Engineer: The target is an amidohydrolase-related domain-containing protein from Hypsizygus marmoreus: MSVKVCGYLVNEEAVLQHGIQMGLGTDGDMYTRSDTMCDSFIDIMGRAGLLGHARWVGVMVKGELRRCIALGNNDPYDYLPMPSREKIDQLKKVLHIEKEPRWYIYA

The starting nanobody, numbered sequentially along its chain, is: QVQLQESGGGLVQAGGSLRLSCVASGRTSRPNISVWFRQAPGKERKFVAAIGSRATSYAESVKGRFTISRDNAKNTVHLQMNSLKPEDTAVYYCHSFPLGSMASYWGKGTQVTVSS

Co-folded model of the target and the binder:
């Protein structure tokens, strides 16, 4: 049985560019990019009220690895319940997304 | 495996200060995000503060009073709590997770009690 997560596909470049735009870091070598993306994720989740809940993980989409902001999962050993509608709606505003979150196979 | 151990809790009078520490042991990976939560009796666990590589974020109720910081050489995250109020009374939990996986780690918690 595969672990699935529910969330939004958001690629690494989008997270990096947000962090740069917010003054949280720069593009550079892979360590600098990783630090920038980490701090960018803090900012995005803070604006949505999801700090300490949402994760940013790999998922498989039609055989390809993609990045997903995961809001919930079906893992009985490390369960992540879906957040409130209010927090989902705020994340949609922060990300400029109108669609609902979808389920993906965790990579 | 990663294990987290909180320390620094206790009983303090209103207006006082405490410094919590969360020490990680085992094989850690970077970058990671560390979070403090607290839970008062009969209430849901609530976000207090988070730290990434350098960025921090705080719950509105603790801004200006609490400071989260990180010492990567010691695998330790601190929460400096100043101007404590009775409503800060709770069990404080540290939580840590690496970016890129669903793995996450919780401490067992440390009690903070603020008397009026």
């Amino acid at each position: 049985m595969s672990v699935k997560v529910c969330g939004y596909l958001v690629n690494e470049e989008a997270v990096l560019q947000h962090g740069i735009q917010m003054g949280l870091g720069t593009d550079g070598d892979m360590y600098t990019r990783s630090d920038t993306m980490c701090d960018s994720f803090i900012d995005i989740m803070g604006r949505a009220g999801l700090l300490g809940h949402a994760r940013w993980v790999g998922v498989m989409v039609k055989g390809e690895l993609r990045r997903c902001i995961a809001l919930g999962n079906n893992d009985p050993y490390d369960y992540l319940p879906m957040p409130s509608r209010e927090k989902i709606d705020q994340l949609k505003k922060v990300l400029h997304i109108e669609k609902e979150p979808r389920w993906y196979i965790y990579a | 495996q990663v294990q987290l151990q909180e320390s620094g809790g206790g009983l303090v009078q209103a207006g006082g200060s405490l410094r919590l520490s969360c020490v990680a042991s085992g094989r850690t990976s970077r970058p990671n995000i560390s979070v403090w939560f607290r839970q008062a009796p009969g209430k849901e666990r609530k976000f207090v503060a988070a730290i990434g590589s350098r960025a921090t974020s705080y719950a509105e109720s603790v801004k200006g009073r609490f400071t989260i910081s990180r010492d990567n050489a010691k695998n330790t995250v601190h929460l400096q709590m100043n101007s404590l109020k009775p409503e800060d009374t709770a069990v404080y939990y540290c939580h840590s997770f690496p970016l890129g996986s669903m793995a996450s780690y919780w401490g067992k918690g440390t009690q903070v009690t603020v008397s009026s």

Analyst: All structures and outcomes here are computed rather than measured, so real binding may differ.

Engineer: What does G52R/G100T do to the nanobody?

Analyst: Computed binding goes down sharply, and no reliable pose emerges. In the starting design, G52 in CDR2 lies close to the target's C38, D39 and I42, while G100 in CDR3 makes a backbone hydrogen bond with the target's W56. Either site may lack room for a side chain.

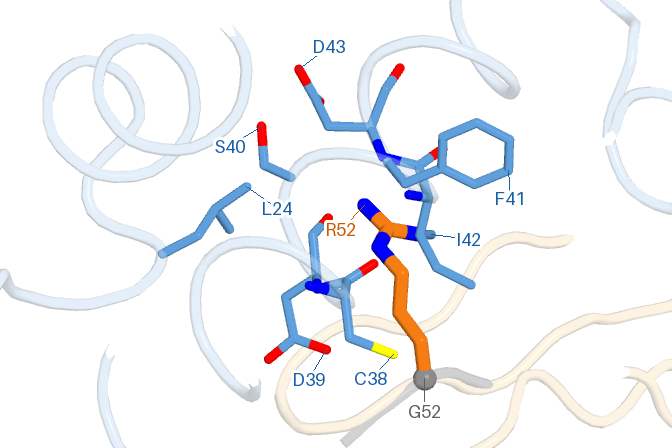
G52R laid onto the earlier pose near target C38, D39 and I42, with the old side chain gray, the new one orange and target residues blue. Each close-up shows one of several predicted models, with close polar atoms joined by dashes; only those that persist from model to model count as bonds in the text.

Engineer: How about S57Y, in CDR2?

Analyst: The modelled interface improves greatly, making this the incumbent. Serine only grazes the target's I42 and L51. Tyrosine packs against target G46 and L51 and hydrogen-bonds to the G46 backbone. Glycine leaves a helix surface exposed, which probably suits a flat ring with a polar tip.

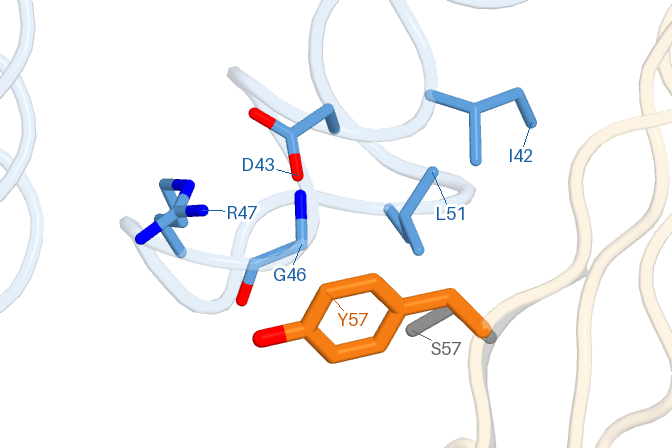
S57Y beside target I42, G46 and L51.

Engineer: And I33W/I51M/F97E on top of that?

Analyst: Predicted binding is heavily reduced, with no dependable pose. The incumbent's I33 in CDR1 rests on target C38, F41 and I42, and its F97 in CDR3 on F41 and R55. Its I51 hardly reaches the target. Tryptophan may crowd that hydrophobic patch, or glutamate may bring charge too close to it.

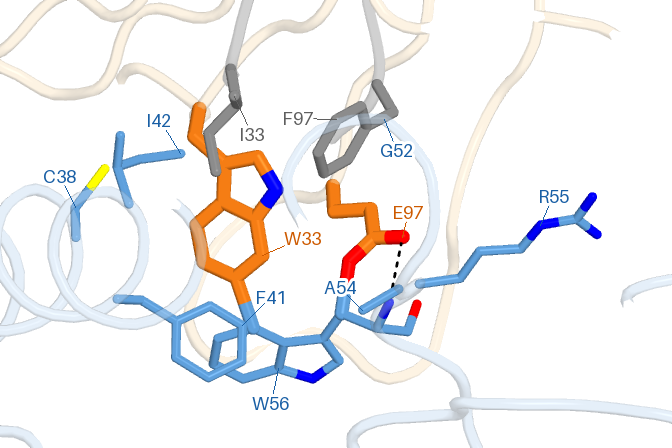
I33W and F97E near target C38, F41, I42 and R55.

Engineer: What about S104A alone, in CDR3?

Analyst: Computed binding goes down. Serine and alanine both merely brush the target's R55, so the contacts don't explain the loss.

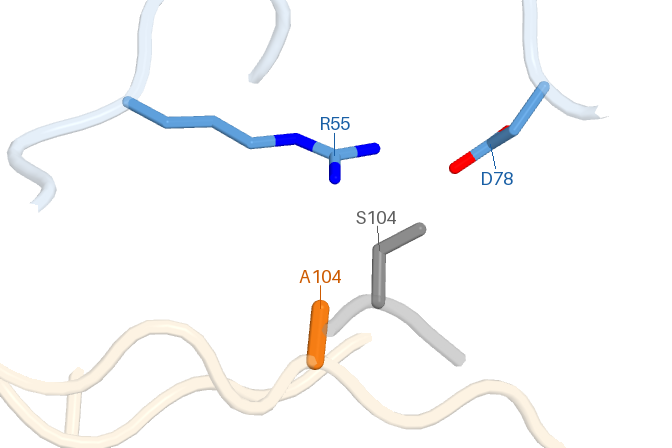
S104A near target R55 and D78.

Engineer: What happens with Y57D?

Analyst: The modelled interface deteriorates badly. Aspartate still meets the target's L51 but loses both the packing and the hydrogen bond at G46. Farther away, the binder's G100 loses its bond to target W56. A short, charged side chain seems a poor substitute for the ring on this largely nonpolar surface.

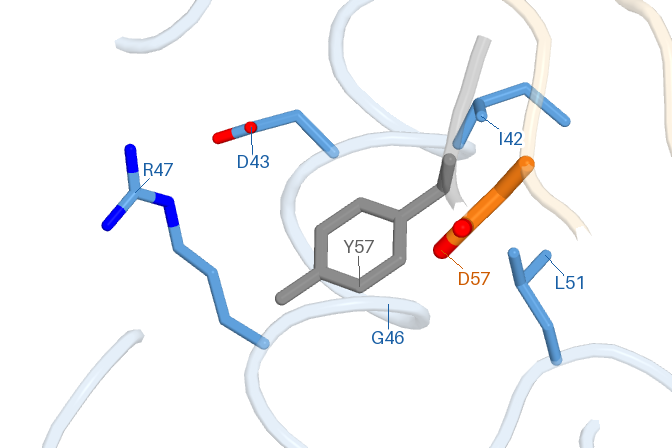
Y57D beside target D43, G46 and L51.

Engineer: How does N32T/I33V/S104L fare?

Analyst: Predicted binding is reduced by a wide margin. Valine at 33 keeps target C38 and I42 but no longer reaches F41, and the binder's M102 loses a backbone hydrogen bond to target R55. Positions 32 and 104 stay peripheral. The shorter valine may leave a gap, though this step doesn't isolate it.

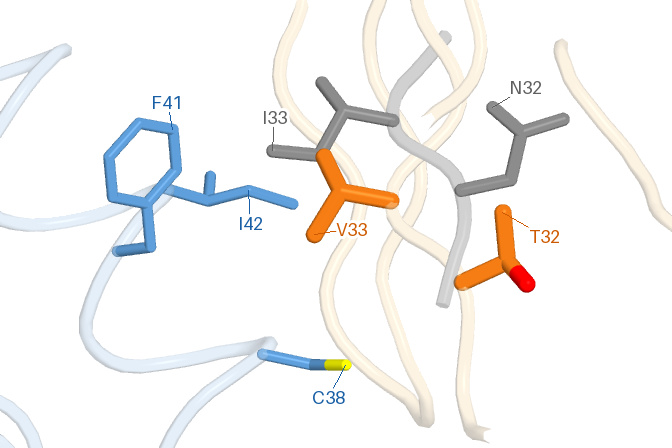
I33V and N32T near target C38, F41 and I42.

Engineer: Does I51M/Y57N/G100Y change much?

Analyst: Computed binding goes down steeply. Asparagine at 57 retains target L51 but gives up G46, much as aspartate does. Tyrosine at 100 leans on target R67, and the glycine's backbone bond to W56 disappears. Either loss could matter, while position 51 remains at the margin.

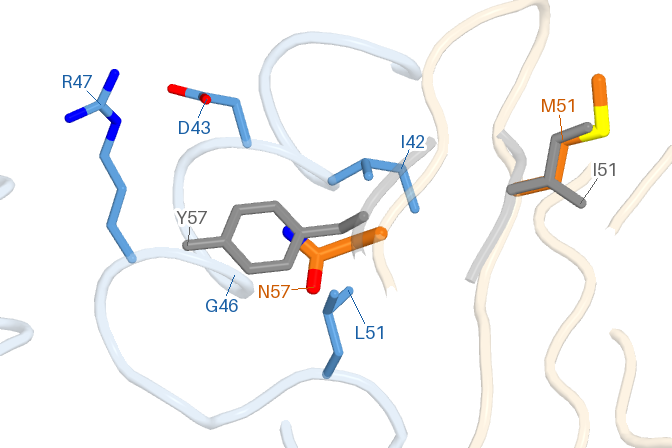
Y57N and I51M near target I42, G46 and L51.

Engineer: What comes of L99P/A103L, both in CDR3?

Analyst: The modelled interface deteriorates severely. The incumbent's L99 nestles among target M37, C38, F41 and W56, whereas proline keeps only C38 and W56. Leucine at 103 finds no lasting contact. The binder's G100 also loses its bond to target W56, perhaps because proline constrains the loop.

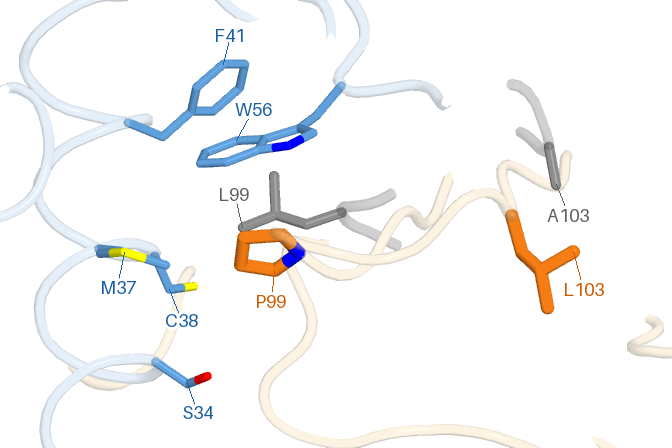
L99P and A103L, with target M37, C38, F41 and W56 drawn.

Engineer: And P31N/F97Y/S101G?

Analyst: Predicted binding is improved, and all three replacements enter the incumbent. Asparagine at 31 in CDR1 keeps proline's packing and adds hydrogen bonds to target S34 and D35. Tyrosine at 97 trades packing on target F41 for G52 and bonds to that glycine's backbone. The binder's G101 takes over the W56 backbone bond from G100. The added polar pairing may help, but no single replacement can take the credit.

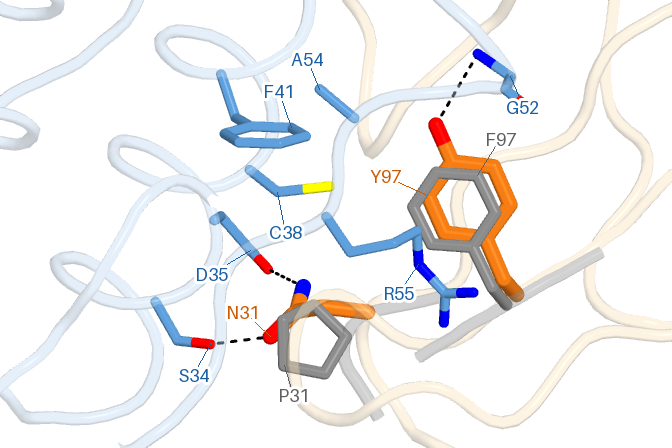
F97Y and P31N near target S34, D35, G52 and R55.

Engineer: From there, what does I33V/V35L/S104N do?

Analyst: Computed binding goes down. Leucine at 35 reaches target L51 and asparagine at 104 bonds to target R55, but valine at 33 again lets go of F41. The binder's S53 and Y97 also lose their hydrogen bonds to target D35 and G52, respectively. The gains apparently fail to cover the losses.

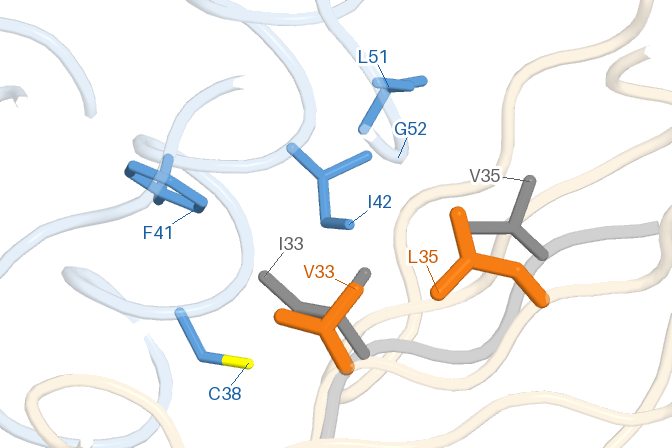
I33V and V35L near target F41, I42, L51 and G52.

Engineer: What about R30L/M102Q/S104R?

Analyst: The modelled interface deteriorates greatly, and the pose shifts. Leucine at 30 forfeits arginine's salt bridge with target D35 and its packing on Y31. The binder's M102 lies against target R55, V57, L80 and Y106, whereas polar glutamine keeps only Y106. Arginine at 104 just skims target D78. Losing either the charge pair or the hydrophobic anchor could be responsible.

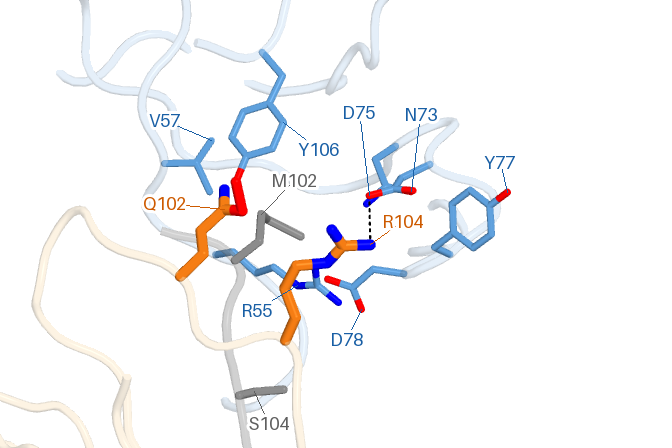
M102Q and S104R near target R55, V57, D78 and Y106.

Engineer: How does I33S/A103L turn out?

Analyst: Predicted binding is drastically reduced, and no trustworthy pose remains. Small, polar serine is unlikely to cover target F41 and I42 as isoleucine does. However, leucine at 103, where alanine only grazes target R55, also appears in an earlier unfavorable step, so either may be the cause.

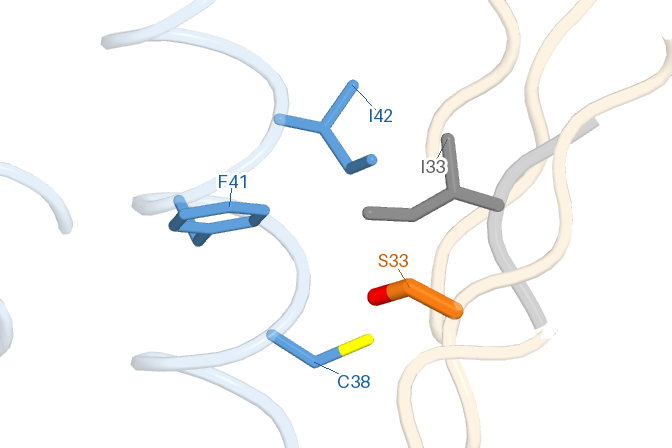
I33S beside target C38, F41 and I42.

Engineer: And L99F/M102F?

Analyst: Computed binding goes up, and the pair joins the incumbent. Phenylalanine at 99 keeps leucine's partners, target M37, C38, F41 and W56. At 102, the ring retains methionine's partners, adds target V5, A70, N73 and D78, and its backbone bonds to R55. Fuller packing there is a plausible reason, although the two replacements aren't separated.

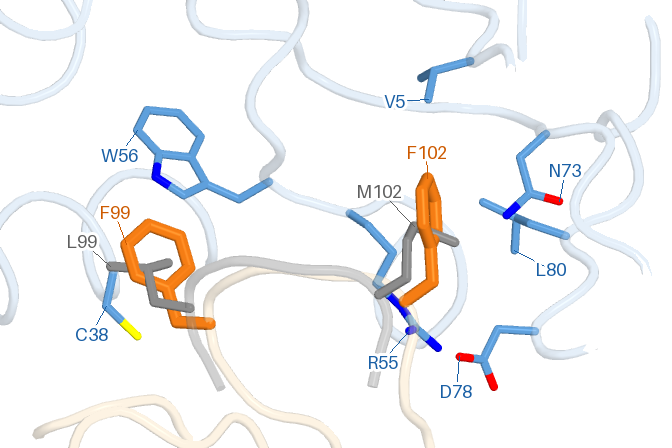
M102F and L99F near target V5, C38, R55, W56 and L80.

Engineer: What is the effect of T56Q/F99N?

Analyst: The modelled interface deteriorates markedly. Asparagine at 99 hydrogen-bonds to target S34 but abandons the hydrophobic cluster around F41 and W56. Glutamine at 56 loses threonine's faint contact with target I42. The new bonds probably cannot make up for the lost nonpolar packing.

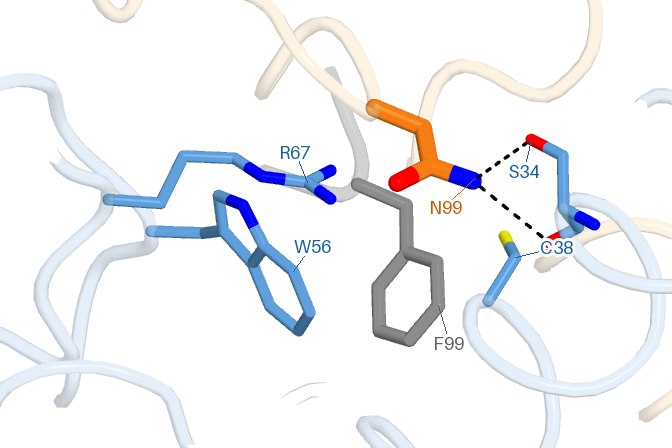
F99N near target S34, C38 and W56, with the old binder laid onto the new pose.

Engineer: What about Y97T by itself?

Analyst: Predicted binding is essentially unchanged, so the incumbent keeps tyrosine. Threonine still packs on target R55 but loses the packing and hydrogen bond at G52, and the binder's F102 and A103 lose their backbone bonds to R55. The contacts don't explain this tolerance, but the ring appears dispensable in this design.

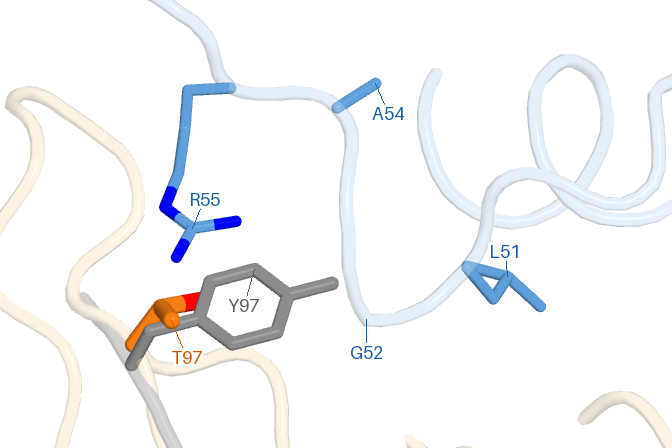
Y97T near target G52 and R55.

Engineer: How does Y57I/F102L/S104T compare?

Analyst: Computed binding goes down. Isoleucine at 57 touches target I42 and L51 but leaves G46 and R47. Leucine at 102 keeps target V5, V57, N73 and Y106 while losing the rest, including R55 and L80. Threonine at 104 gains hydrogen bonds to target R55 and D78, which seem insufficient to offset removing both rings.

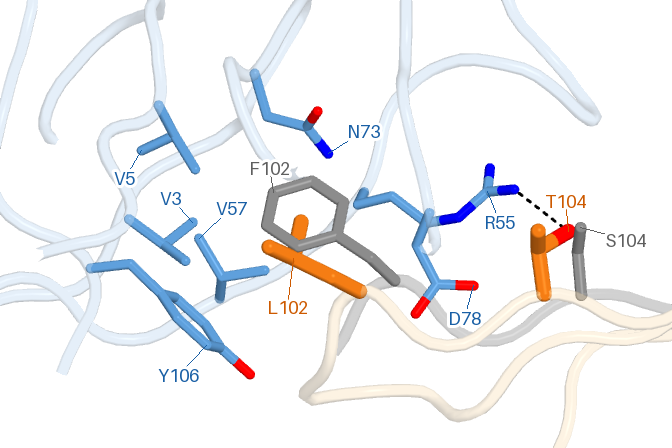
F102L and S104T near target V5, R55, V57, D78 and Y106.

Engineer: And V35R/Y57H?

Analyst: Predicted binding is strongly reduced. Histidine at 57 keeps target G46 and L51 but loses R47. Arginine at 35, where valine scarcely meets target G52, bonds to the L51 backbone, while the binder's H95 loses its packing on G52 and Y97 its bond there. The long, charged side chain may disturb this patch, though histidine could also contribute.

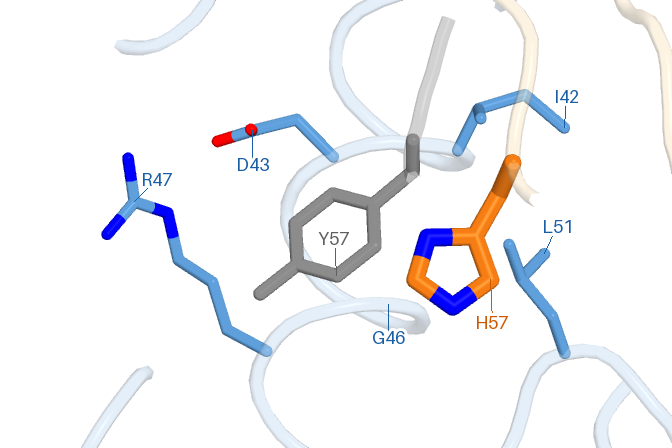
Y57H beside target G46, R47 and L51.

Engineer: Which design is best overall?

Analyst: The one carrying P31N/S57Y/F97Y/L99F/S101G/M102F. Its modelled interface is confident and greatly improved over the start: QVQLQESGGGLVQAGGSLRLSCVASGRTSRNNISVWFRQAPGKERKFVAAIGSRATYYAESVKGRFTISRDNAKNTVHLQMNSLKPEDTAVYYCHSYPFGGFASYWGKGTQVTVSS

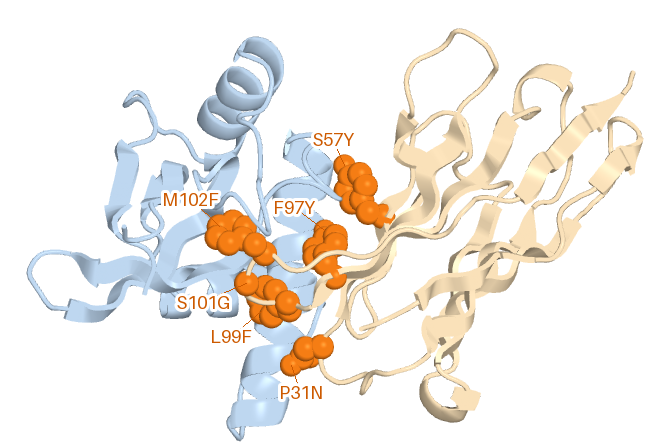
The final complex, with the target pale blue, the binder pale orange and side chains that differ from the start as orange spheres.

Engineer: What does this target want from a binder?

Analyst: The predictions favor large, nonpolar side chains at a few anchors. The clearest case is tyrosine at binder position 57, against target G46, R47 and L51. With evidence only from combined replacements, they also favor phenylalanine at 102 among target V5, R55, V57 and L80, phenylalanine or leucine at 99 against F41 and W56, and isoleucine at 33 against F41 and I42.

Around these anchors, the favored design pairs binder R30, N31 and S53 with target D35, and uses its CDR2 backbone to bond with D39 and its CDR3 backbone with R55 and W56. Position 97 accepts tyrosine or threonine, while serine is preferred to alanine at 104.

The predictions argue against shrinking the anchors or trading their packing for polar contacts. More tentatively, they disfavor enlarging the binder's V35, G52, G100 or A103, and placing proline at 99.